Designing a nanobody against holo-[acyl-carrier-protein] synthase

The target is holo-[acyl-carrier-protein] synthase from unclassified candidate division Zixibacteria, possibly just one domain of it. The site is a largely helical, lysine-rich surface that also includes a strand and a loop. Every structure and binding outcome here is computed, and none is measured.

Target sequence: MNLGLGVDIVSVPRIRKALKNNKFKNKIFTPREISYCQKRKNPEIYFAARFAAKEAVKKALAGKLKKIDWKEVEVAHNRDSSPKINLDSKVKKKLKNPKILITLSHTHEFAVAVAYLIKT

Starting nanobody: DVQLVESGGGSVQAGGSLRLSCAASGRDFVLPSAAWFRQAPGKEREFVVAIRWIYGSTSYADSVKGRFTISVDNAKDTVYLQMNSLKPEDTAVYYCAASDQLLRRGEEYDYWGLGTQVTVSS

Backbone model:
């Protein structure tokens, strides 16, 4: 049984400040994530949630892989609009196609993500 | 490719201050984790201070708490170390370290500068 749990909480204002640096935005987020977040009324909240999600997933996988790049973990959505995680193909192969559950929540001040790794 | 270049070292009398800078360069570099380490002659390199600026969290070695302050200018990709109330025991080569990942306890920094000398006279 391979289980992993990760949580991360991040300041929305700190993410807003960081997003002024385009190198930060483009290094951390995929083009699809950027497009999704920028369509929202308060993009910084959605960027913060994705940042927290990526870190939560990386923490849940820490016992399995030493390093996972930011864009190798992509936040996407199921048809019902619930969040899901897309992993880079090399990461998926190394981990033998792991199943990752993700949930997100936020206020105007903070975004939080919980990631749960299960092998099925 | 990431390069870290330290500056601001030099000689100062005990009780004095110095400000070290560490400029980071690289097309795809960001600076979520940064730290300063130091190494005195004949001693092992030791931790001084770390910052994970996106969280606003800092961690200082006990020997420098209250005297040293780390900060980051994200727009300039630069890390600073303000050193006040300097003591002869602070004499060392100071190294900047950074990672483009949020490092957890015990994890290694990916990038290191070549160091800058700080000398504190009695």
């Amino acid at each position: 049984m391979n289980l992993g749990l990760g949580v991360d909480i991040v300041s929305v204002p700190r993410i807003r400040k960081a997003l002024k640096n385009n190198k930060f935005k483009n290094k951390i987020f995929t083009p699809r994530e950027i497009s999704y977040c920028q369509k929202r009324k308060n993009p910084e909240i959605y960027f913060a949630a994705r940042f927290a999600a990526k870190e939560a997933v990386k923490k849940a996988l820490a016992g399995k892989l030493k390093k996972i790049d930011w864009k190798e973990v992509e936040v996407a959505h199921n048809r019902d609009s619930s969040p899901k995680i897309n992993l880079d193909s090399k990461v998926k192969k190394k981990l033998k196609n792991p199943k990752i559950l993700i949930t997100l929540s936020h206020t105007h001040e903070f975004a939080v993500a919980v990631a749960y790794l299960i092998k099925t | 490719d990431v390069q870290l270049v330290e500056s601001g070292g030099g000689s100062v009398q005990a009780g004095g201050s110095l400000r070290l800078s560490c400029a980071a360069s690289g097309r795809d570099f960001v600076l979520p984790s940064a730290a300063w380490f130091r190494q005195a002659p004949g001693k092992e390199r030791e931790f001084v201070v770390a910052i994970r600026w996106i969280y606003g969290s800092t961690s200082y070695a006990d020997s420098v708490k209250g005297r040293f302050t780390i900060s980051v200018d994200n727009a300039k990709d630069t890390v600073y170390l303000q050193m006040n109330s300097l003591k002869p025991e602070d004499t060392a080569v100071y190294y900047c370290a950074a990672s483009d990942q949020l490092l957890r306890r015990g994890e290694e920094y990916d990038y290191w500068g070549l160091g800058t000398q700080v000398t504190v006279s009695s």

Numbering is sequential along each chain rather than following an antibody scheme. All mutations are in the nanobody, whose binding loops are CDR1, CDR2 and CDR3. Each candidate is built from, and compared with, the current lead, initially the starting design.

1. What happens when CDR1 aspartate 28 is changed to serine? Prediction: computed binding is essentially unchanged. Asp28 only brushes target Lys27, and serine brushes Lys23 and Lys27. Neither makes a firm contact, so the charge seems to matter little here. The starting design remains the lead.

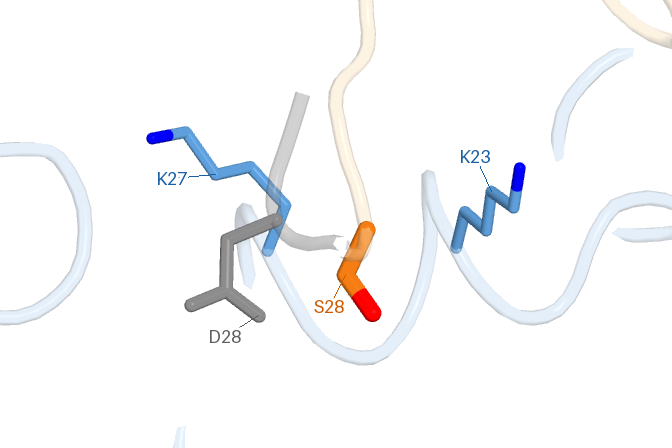
Aspartate 28 to serine near Lys23 and Lys27, with the old side chain gray, the new one orange and target residues blue. These views use one predicted model apiece and draw its polar contacts as dashes; the text follows the consensus of the predictions, so the two can differ.

2. How does a candidate fare with tryptophan 53 to phenylalanine in CDR2 and glutamine 101 to tryptophan in CDR3? Prediction: the modelled interface deteriorates sharply. Trp53 rests on target Ala18 and makes a backbone hydrogen bond with Arg14, whereas phenylalanine only grazes both. Trp101 gives up glutamine's hydrogen bond to target Lys58 to lie against Lys54, Lys58 and the Ile68–Trp70 stretch. Binder Leu102 gains a backbone bond to Lys58 but leaves Trp70. The added bulk may disturb its neighbour, though either mutation could be responsible. Neither is kept.

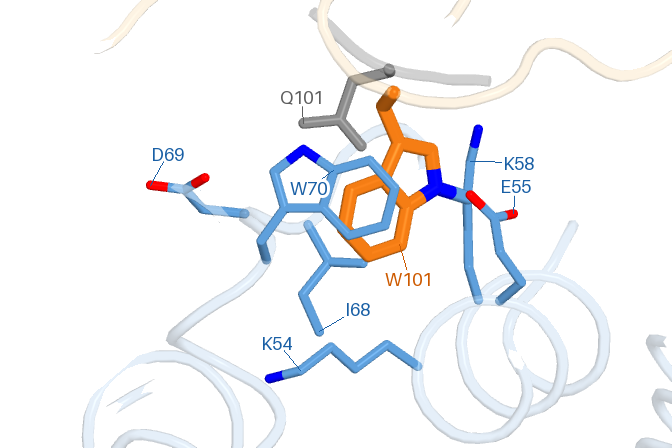
Glutamine 101 to tryptophan, with target Lys54, Lys58, Ile68, Asp69 and Trp70.

3. What follows from tyrosine 55 to tryptophan in CDR2 with aspartate 100 to serine in CDR3? Prediction: computed binding goes down. Tryptophan preserves tyrosine's hydrogen bond to target Asp8 and its packing on Asp8 and Val10, and also reaches Phe51 and Glu55. Serine retains a backbone bond to target Trp70 but cannot form aspartate's salt bridge with Lys27. The nanobody shifts, gaining some CDR1 contacts while its Leu102 leaves target Phe51. The extra packing apparently fails to offset these losses, and the lead stands.

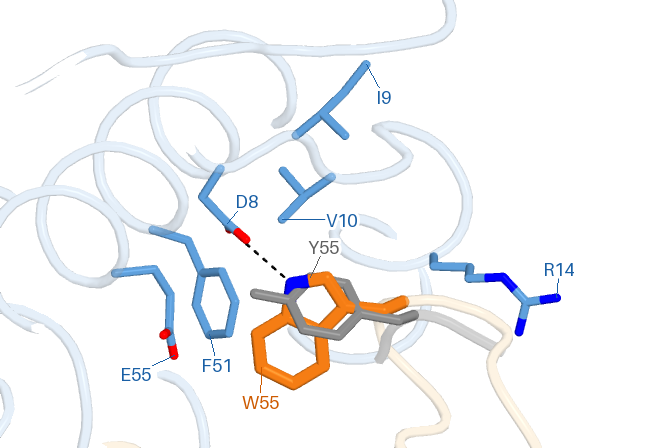
Tyrosine 55 to tryptophan, with target Asp8, Val10, Phe51 and Glu55.

4. What is the effect of tyrosine 55 to leucine, plus leucine 102 to histidine and glutamate 108 to aspartate in CDR3? Prediction: the candidate is far less likely to bind, by the model. Leucine cannot replace Tyr55's hydrogen bond to target Asp8, and histidine is more polar than Leu102, which nestles against target Phe51, Glu55 and Trp70. Glu108 has no stable contact to lose. No reliable binding position emerges, so these explanations are tentative. All are discarded.

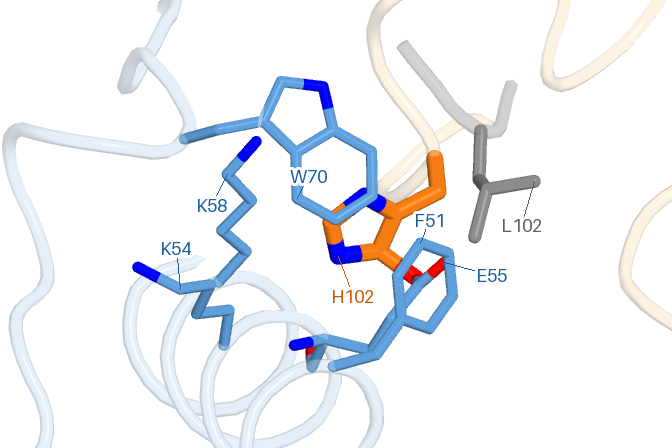
Leucine 102 to histidine, with target Phe51, Glu55 and Trp70.

5. What does alanine 34 to leucine do in CDR1? Prediction: the modelled interface improves. Neither side chain holds a steady contact with the target, and a backbone hydrogen bond between framework Asn74 and target Asn21 disappears. The contacts do not explain the gain, although leucine might support the loops from within. This candidate becomes the current lead.

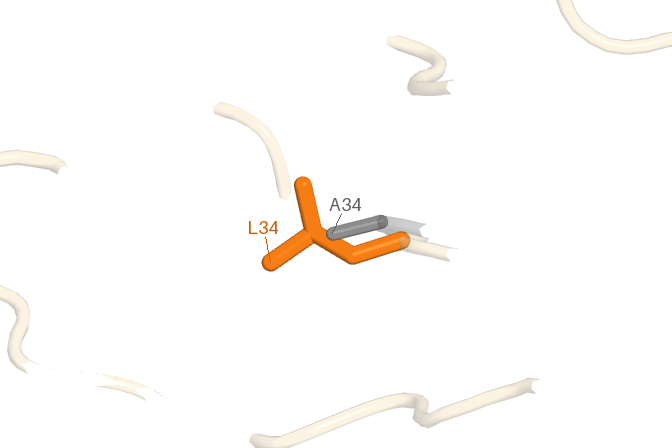
Alanine 34 to leucine, with no target residue near enough to show.

6. How does the lead respond to proline 32 to leucine in CDR1, arginine 52 to glutamine in CDR2 and glutamate 108 to serine? Prediction: computed binding goes up. Proline just reaches target Trp70, while leucine packs against both Trp70 and Phe51, aromatic rings that suit a nonpolar partner. Binder Val30 also gains contact with target Lys23. Positions 52 and 108 make no lasting contact before or after. Leu32 is the most visible explanation, but its share is not isolated. All three mutations join Leu34 in the lead.

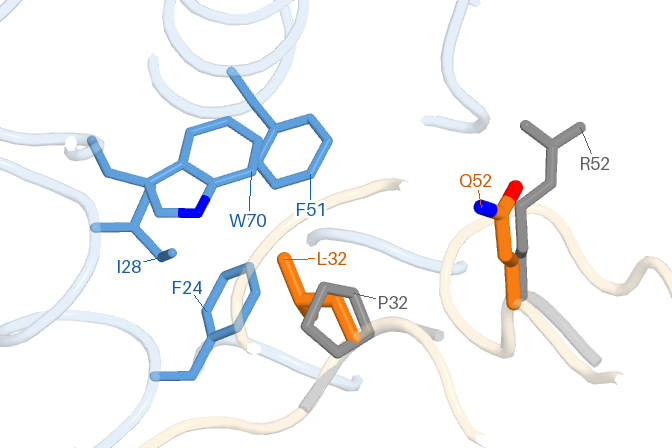
Proline 32 to leucine and arginine 52 to glutamine, with target Phe24, Ile28, Phe51 and Trp70.

7. What comes of glycine 56 to isoleucine in CDR2, with aspartate 100 to glutamate and arginine 104 to valine in CDR3? Prediction: computed binding drops steeply. In this lead, Asp100 forms a salt bridge with target Lys67 and a backbone bond with Trp70; glutamate merely skims Lys67. Isoleucine presses on target Arg14, which glycine only grazes, and valine loses arginine's light contacts around target Lys58. The nanobody moves, and although its Asp28 now pairs with target Lys27, its Leu32 leaves Phe51 and its Val30 leaves Lys23 and Lys27. Crowding at position 56 is one possible cause. The lead is retained.

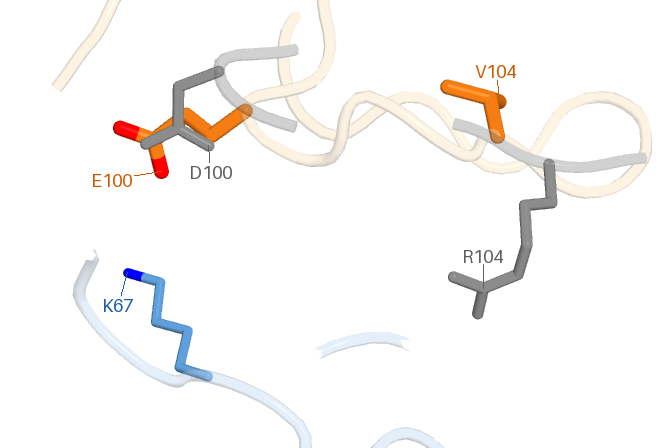
Aspartate 100 to glutamate and arginine 104 to valine, with target Lys67 and the old binder overlaid on the new pose.

8. What results from phenylalanine 29 to valine in CDR1, glutamine 52 back to arginine and tryptophan 53 to serine? Prediction: the modelled interface deteriorates badly. Serine keeps the backbone bond to target Arg14 but loses the ring that covers Ala18 and Phe24. Valine drops Phe29's faint contact with target Lys23, and position 52 still has no steady partner. The binder shifts, taking Leu32 off target Phe51. Lost tryptophan packing plausibly contributes. Nothing is carried forward.

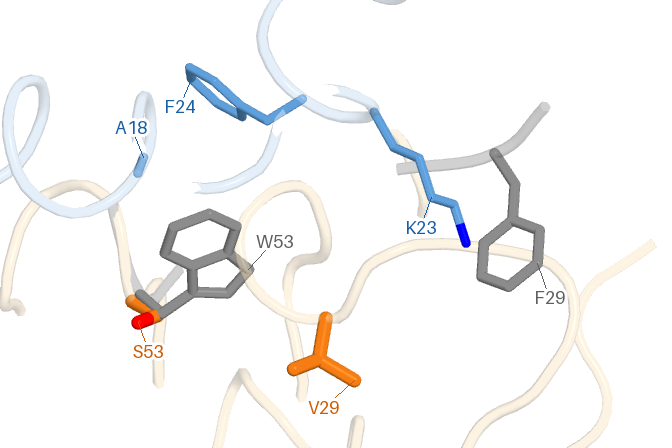
Tryptophan 53 to serine and phenylalanine 29 to valine, with target Ala18, Lys23 and Phe24.

9. How do leucine 32 to tryptophan and glycine 56 to tyrosine affect the interface? Prediction: by the model, binding becomes much less likely. Trp32 finds no stable contact where leucine sits against target Phe51 and Trp70. Tyr56 leans on target Arg14 more than glycine does, but the pose changes and binder Trp53 leaves target Ala18. One or both rings may be too large for the original fit. The lead stays.

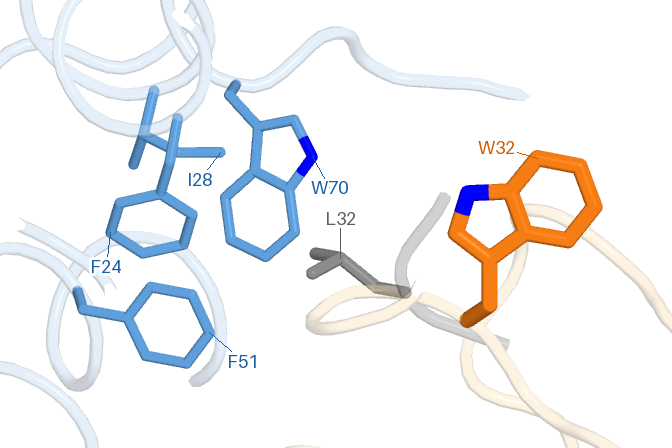
Leucine 32 to tryptophan, with target Phe24, Ile28, Phe51 and Trp70.

10. What happens in CDR2 with tryptophan 53 to phenylalanine, tyrosine 55 to phenylalanine and glycine 56 to arginine? Prediction: there is a large fall in computed binding. Phe53 holds none of tryptophan's contacts. Phe55 still touches target Val10 and gains a backbone bond with Arg14, but lacks the hydroxyl that bonds to Asp8. Arg56, like glycine, only brushes Arg14. The salt bridge from framework Asp77 to target Lys23 also goes. Weaker CDR2 anchoring is a likely reason, and the candidate is dropped.

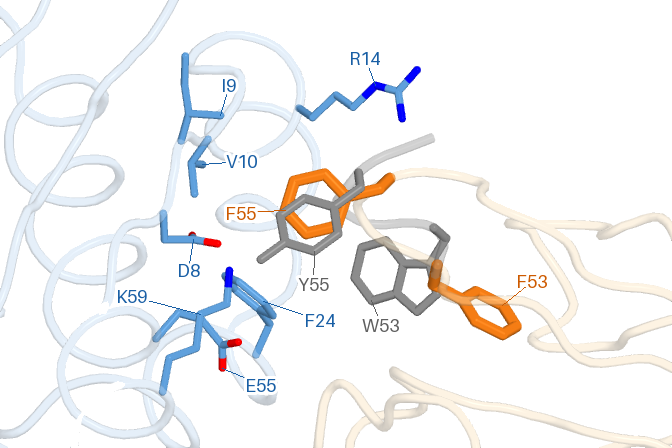
Tyrosine 55 and tryptophan 53 each to phenylalanine, with target Asp8, Val10, Arg14 and Phe24.

11. What is the outcome of leucine 32 to valine, CDR2 isoleucine 54 to serine and leucine 102 to threonine? Prediction: the modelled interface becomes far poorer. Valine reaches target Trp70 but no longer Phe51. Ser54 keeps Phe51 and gains Val10 and a backbone bond to Ser11, but abandons target Ile15 and Phe24. Thr102 hydrogen-bonds to target Glu55 and touches Lys59, leaving Phe51 and Trp70. In the shifted pose, binder Tyr55 also loses target Asp8. The new polar bonds seem a poor exchange for nonpolar packing, and the lead holds.

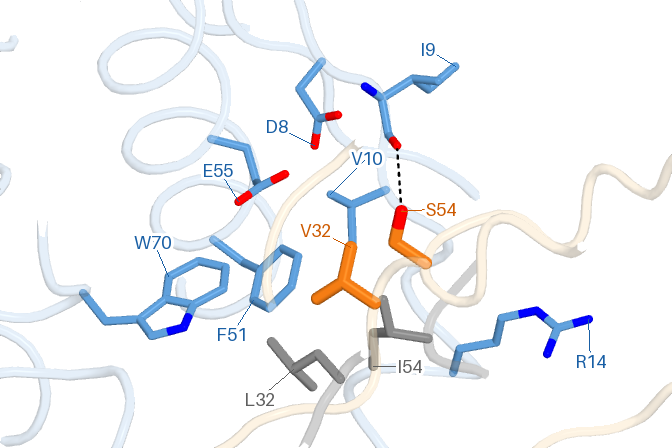
Isoleucine 54 to serine and leucine 32 to valine, with target Val10, Phe51 and Trp70.

12. What do phenylalanine 29 to tyrosine and isoleucine 54 to tyrosine bring about? Prediction: computed binding goes down a long way. Position 29 grazes target Lys23 either way. Ile54 fits among target Ile15, Phe24 and Phe51, whereas tyrosine lies against Ala18, Asn21 and Phe24, suggesting that its ring cannot occupy the same space. Binder Tyr55 picks up contacts, but Trp53 loses its bond to target Arg14 and Leu32 leaves Phe51. Both mutations are set aside.

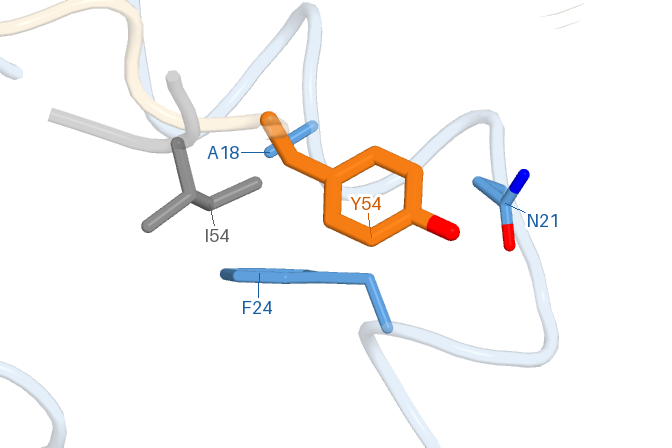
Isoleucine 54 to tyrosine, with target Ala18, Asn21 and Phe24 and the old binder overlaid on the new pose.

13. How does a candidate do with tyrosine 55 to asparagine, plus arginine 104 and aspartate 110 each to tyrosine in CDR3? Prediction: it is much less likely to bind, according to the model. Asparagine, perhaps too short, loses target Asp8 and Val10. Tyr104 firms up arginine's light contacts, bonding to target Glu55 and packing on Lys59, while Tyr110 rests on Lys67, which aspartate only skims in this lead. These gains apparently cannot replace the Asp8 anchor. The lead is unchanged.

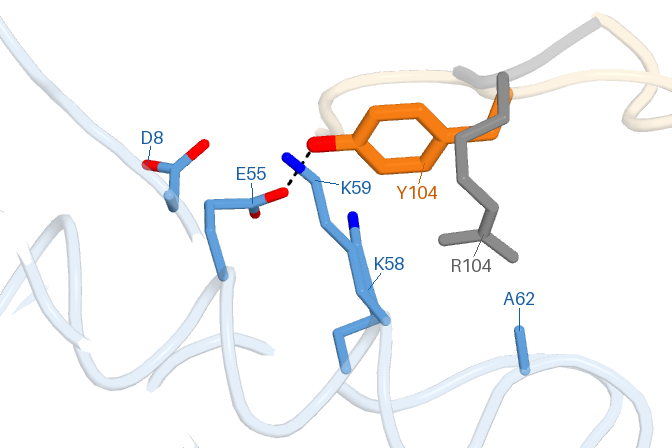
Arginine 104 to tyrosine, with target Glu55, Lys58, Lys59 and Ala62.

14. What difference does leucine 102 to isoleucine make? Prediction: the modelled interface is about as good as before. Isoleucine keeps leucine's contacts with target Glu55 and Trp70, though not Phe51. A similarly sized nonpolar side chain therefore seems tolerated. The lead keeps Leu102.

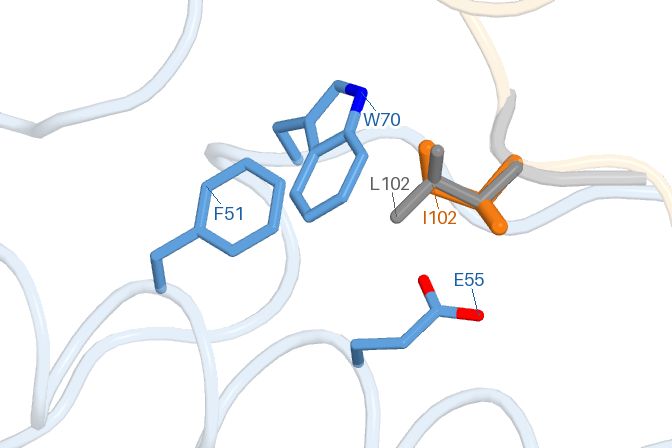
Leucine 102 to isoleucine, with target Phe51, Glu55 and Trp70.

15. What follows from tyrosine 55 to lysine with aspartate 100 to glutamate? Prediction: computed binding goes up. Lysine trades tyrosine's hydrogen bond and packing for a salt bridge with target Asp8 and a hydrogen bond to the Ile9 backbone. Glu100 keeps the backbone bond to target Trp70, pairs with Lys27 instead of Lys67, and no longer sits near the like-charged Asp69. Binder Asp28 adds a backbone bond with Lys27. Better charge pairing is a reasonable inference, but neither mutation is tested alone, and Glu100 also appears in unsuccessful candidate 7. Both are kept.

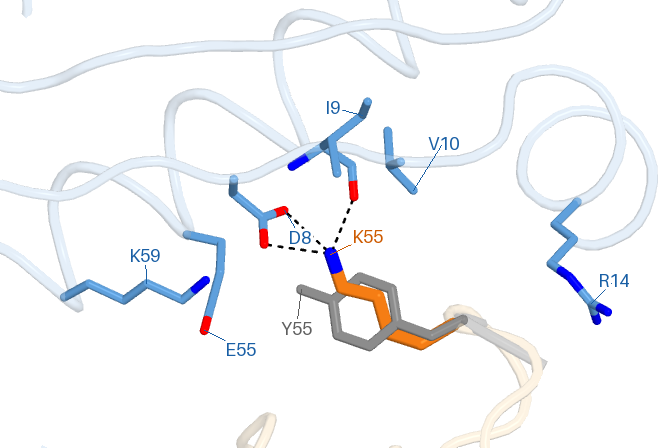
Tyrosine 55 to lysine, with target Asp8, Ile9 and Val10.

Candidate 15 is the best design overall, with a confidently modelled interface and much better predicted binding than the start. It carries Leu32, Leu34, Gln52, Lys55, Glu100 and Ser108.

Final nanobody: DVQLVESGGGSVQAGGSLRLSCAASGRDFVLLSLAWFRQAPGKEREFVVAIQWIKGSTSYADSVKGRFTISVDNAKDTVYLQMNSLKPEDTAVYYCAASEQLLRRGESYDYWGLGTQVTVSS

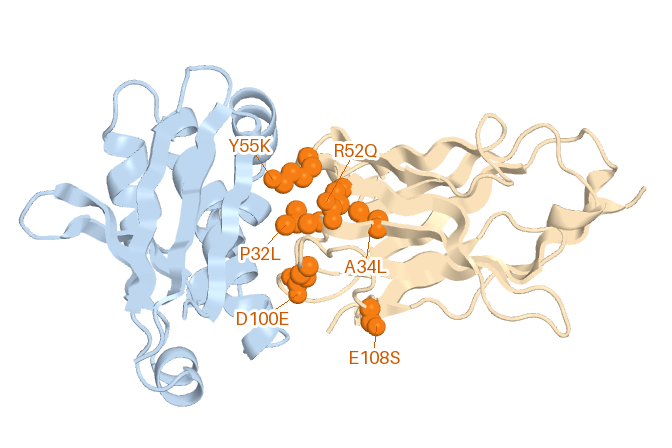
The final complex, with the target pale blue, the nanobody pale orange and side chains that differ from the start as orange spheres.

The predictions favor medium-sized nonpolar side chains against the target's Ile15, Phe24, Phe51 and Trp70: binder Leu32, Ile54, and leucine or isoleucine at 102. Val30 and Trp53 extend this packing, and Leu34 helps without a steady target contact. Around that core, the model favors a long side chain at 55 that can bond to target Asp8, with lysine in the best design. Acidic binder residues at 77, 100 and 110 meet target Lys23, Lys27 and Lys67, while Gln101 bonds to Lys58.

Most setbacks involve several mutations, so the cautions are provisional. The predictions argue against shrinking Trp53, enlarging Gly56, putting rings at 32 or 54, making 54 or 102 polar, and losing the bond to target Asp8. New contacts elsewhere do not appear to compensate for disturbing these anchors.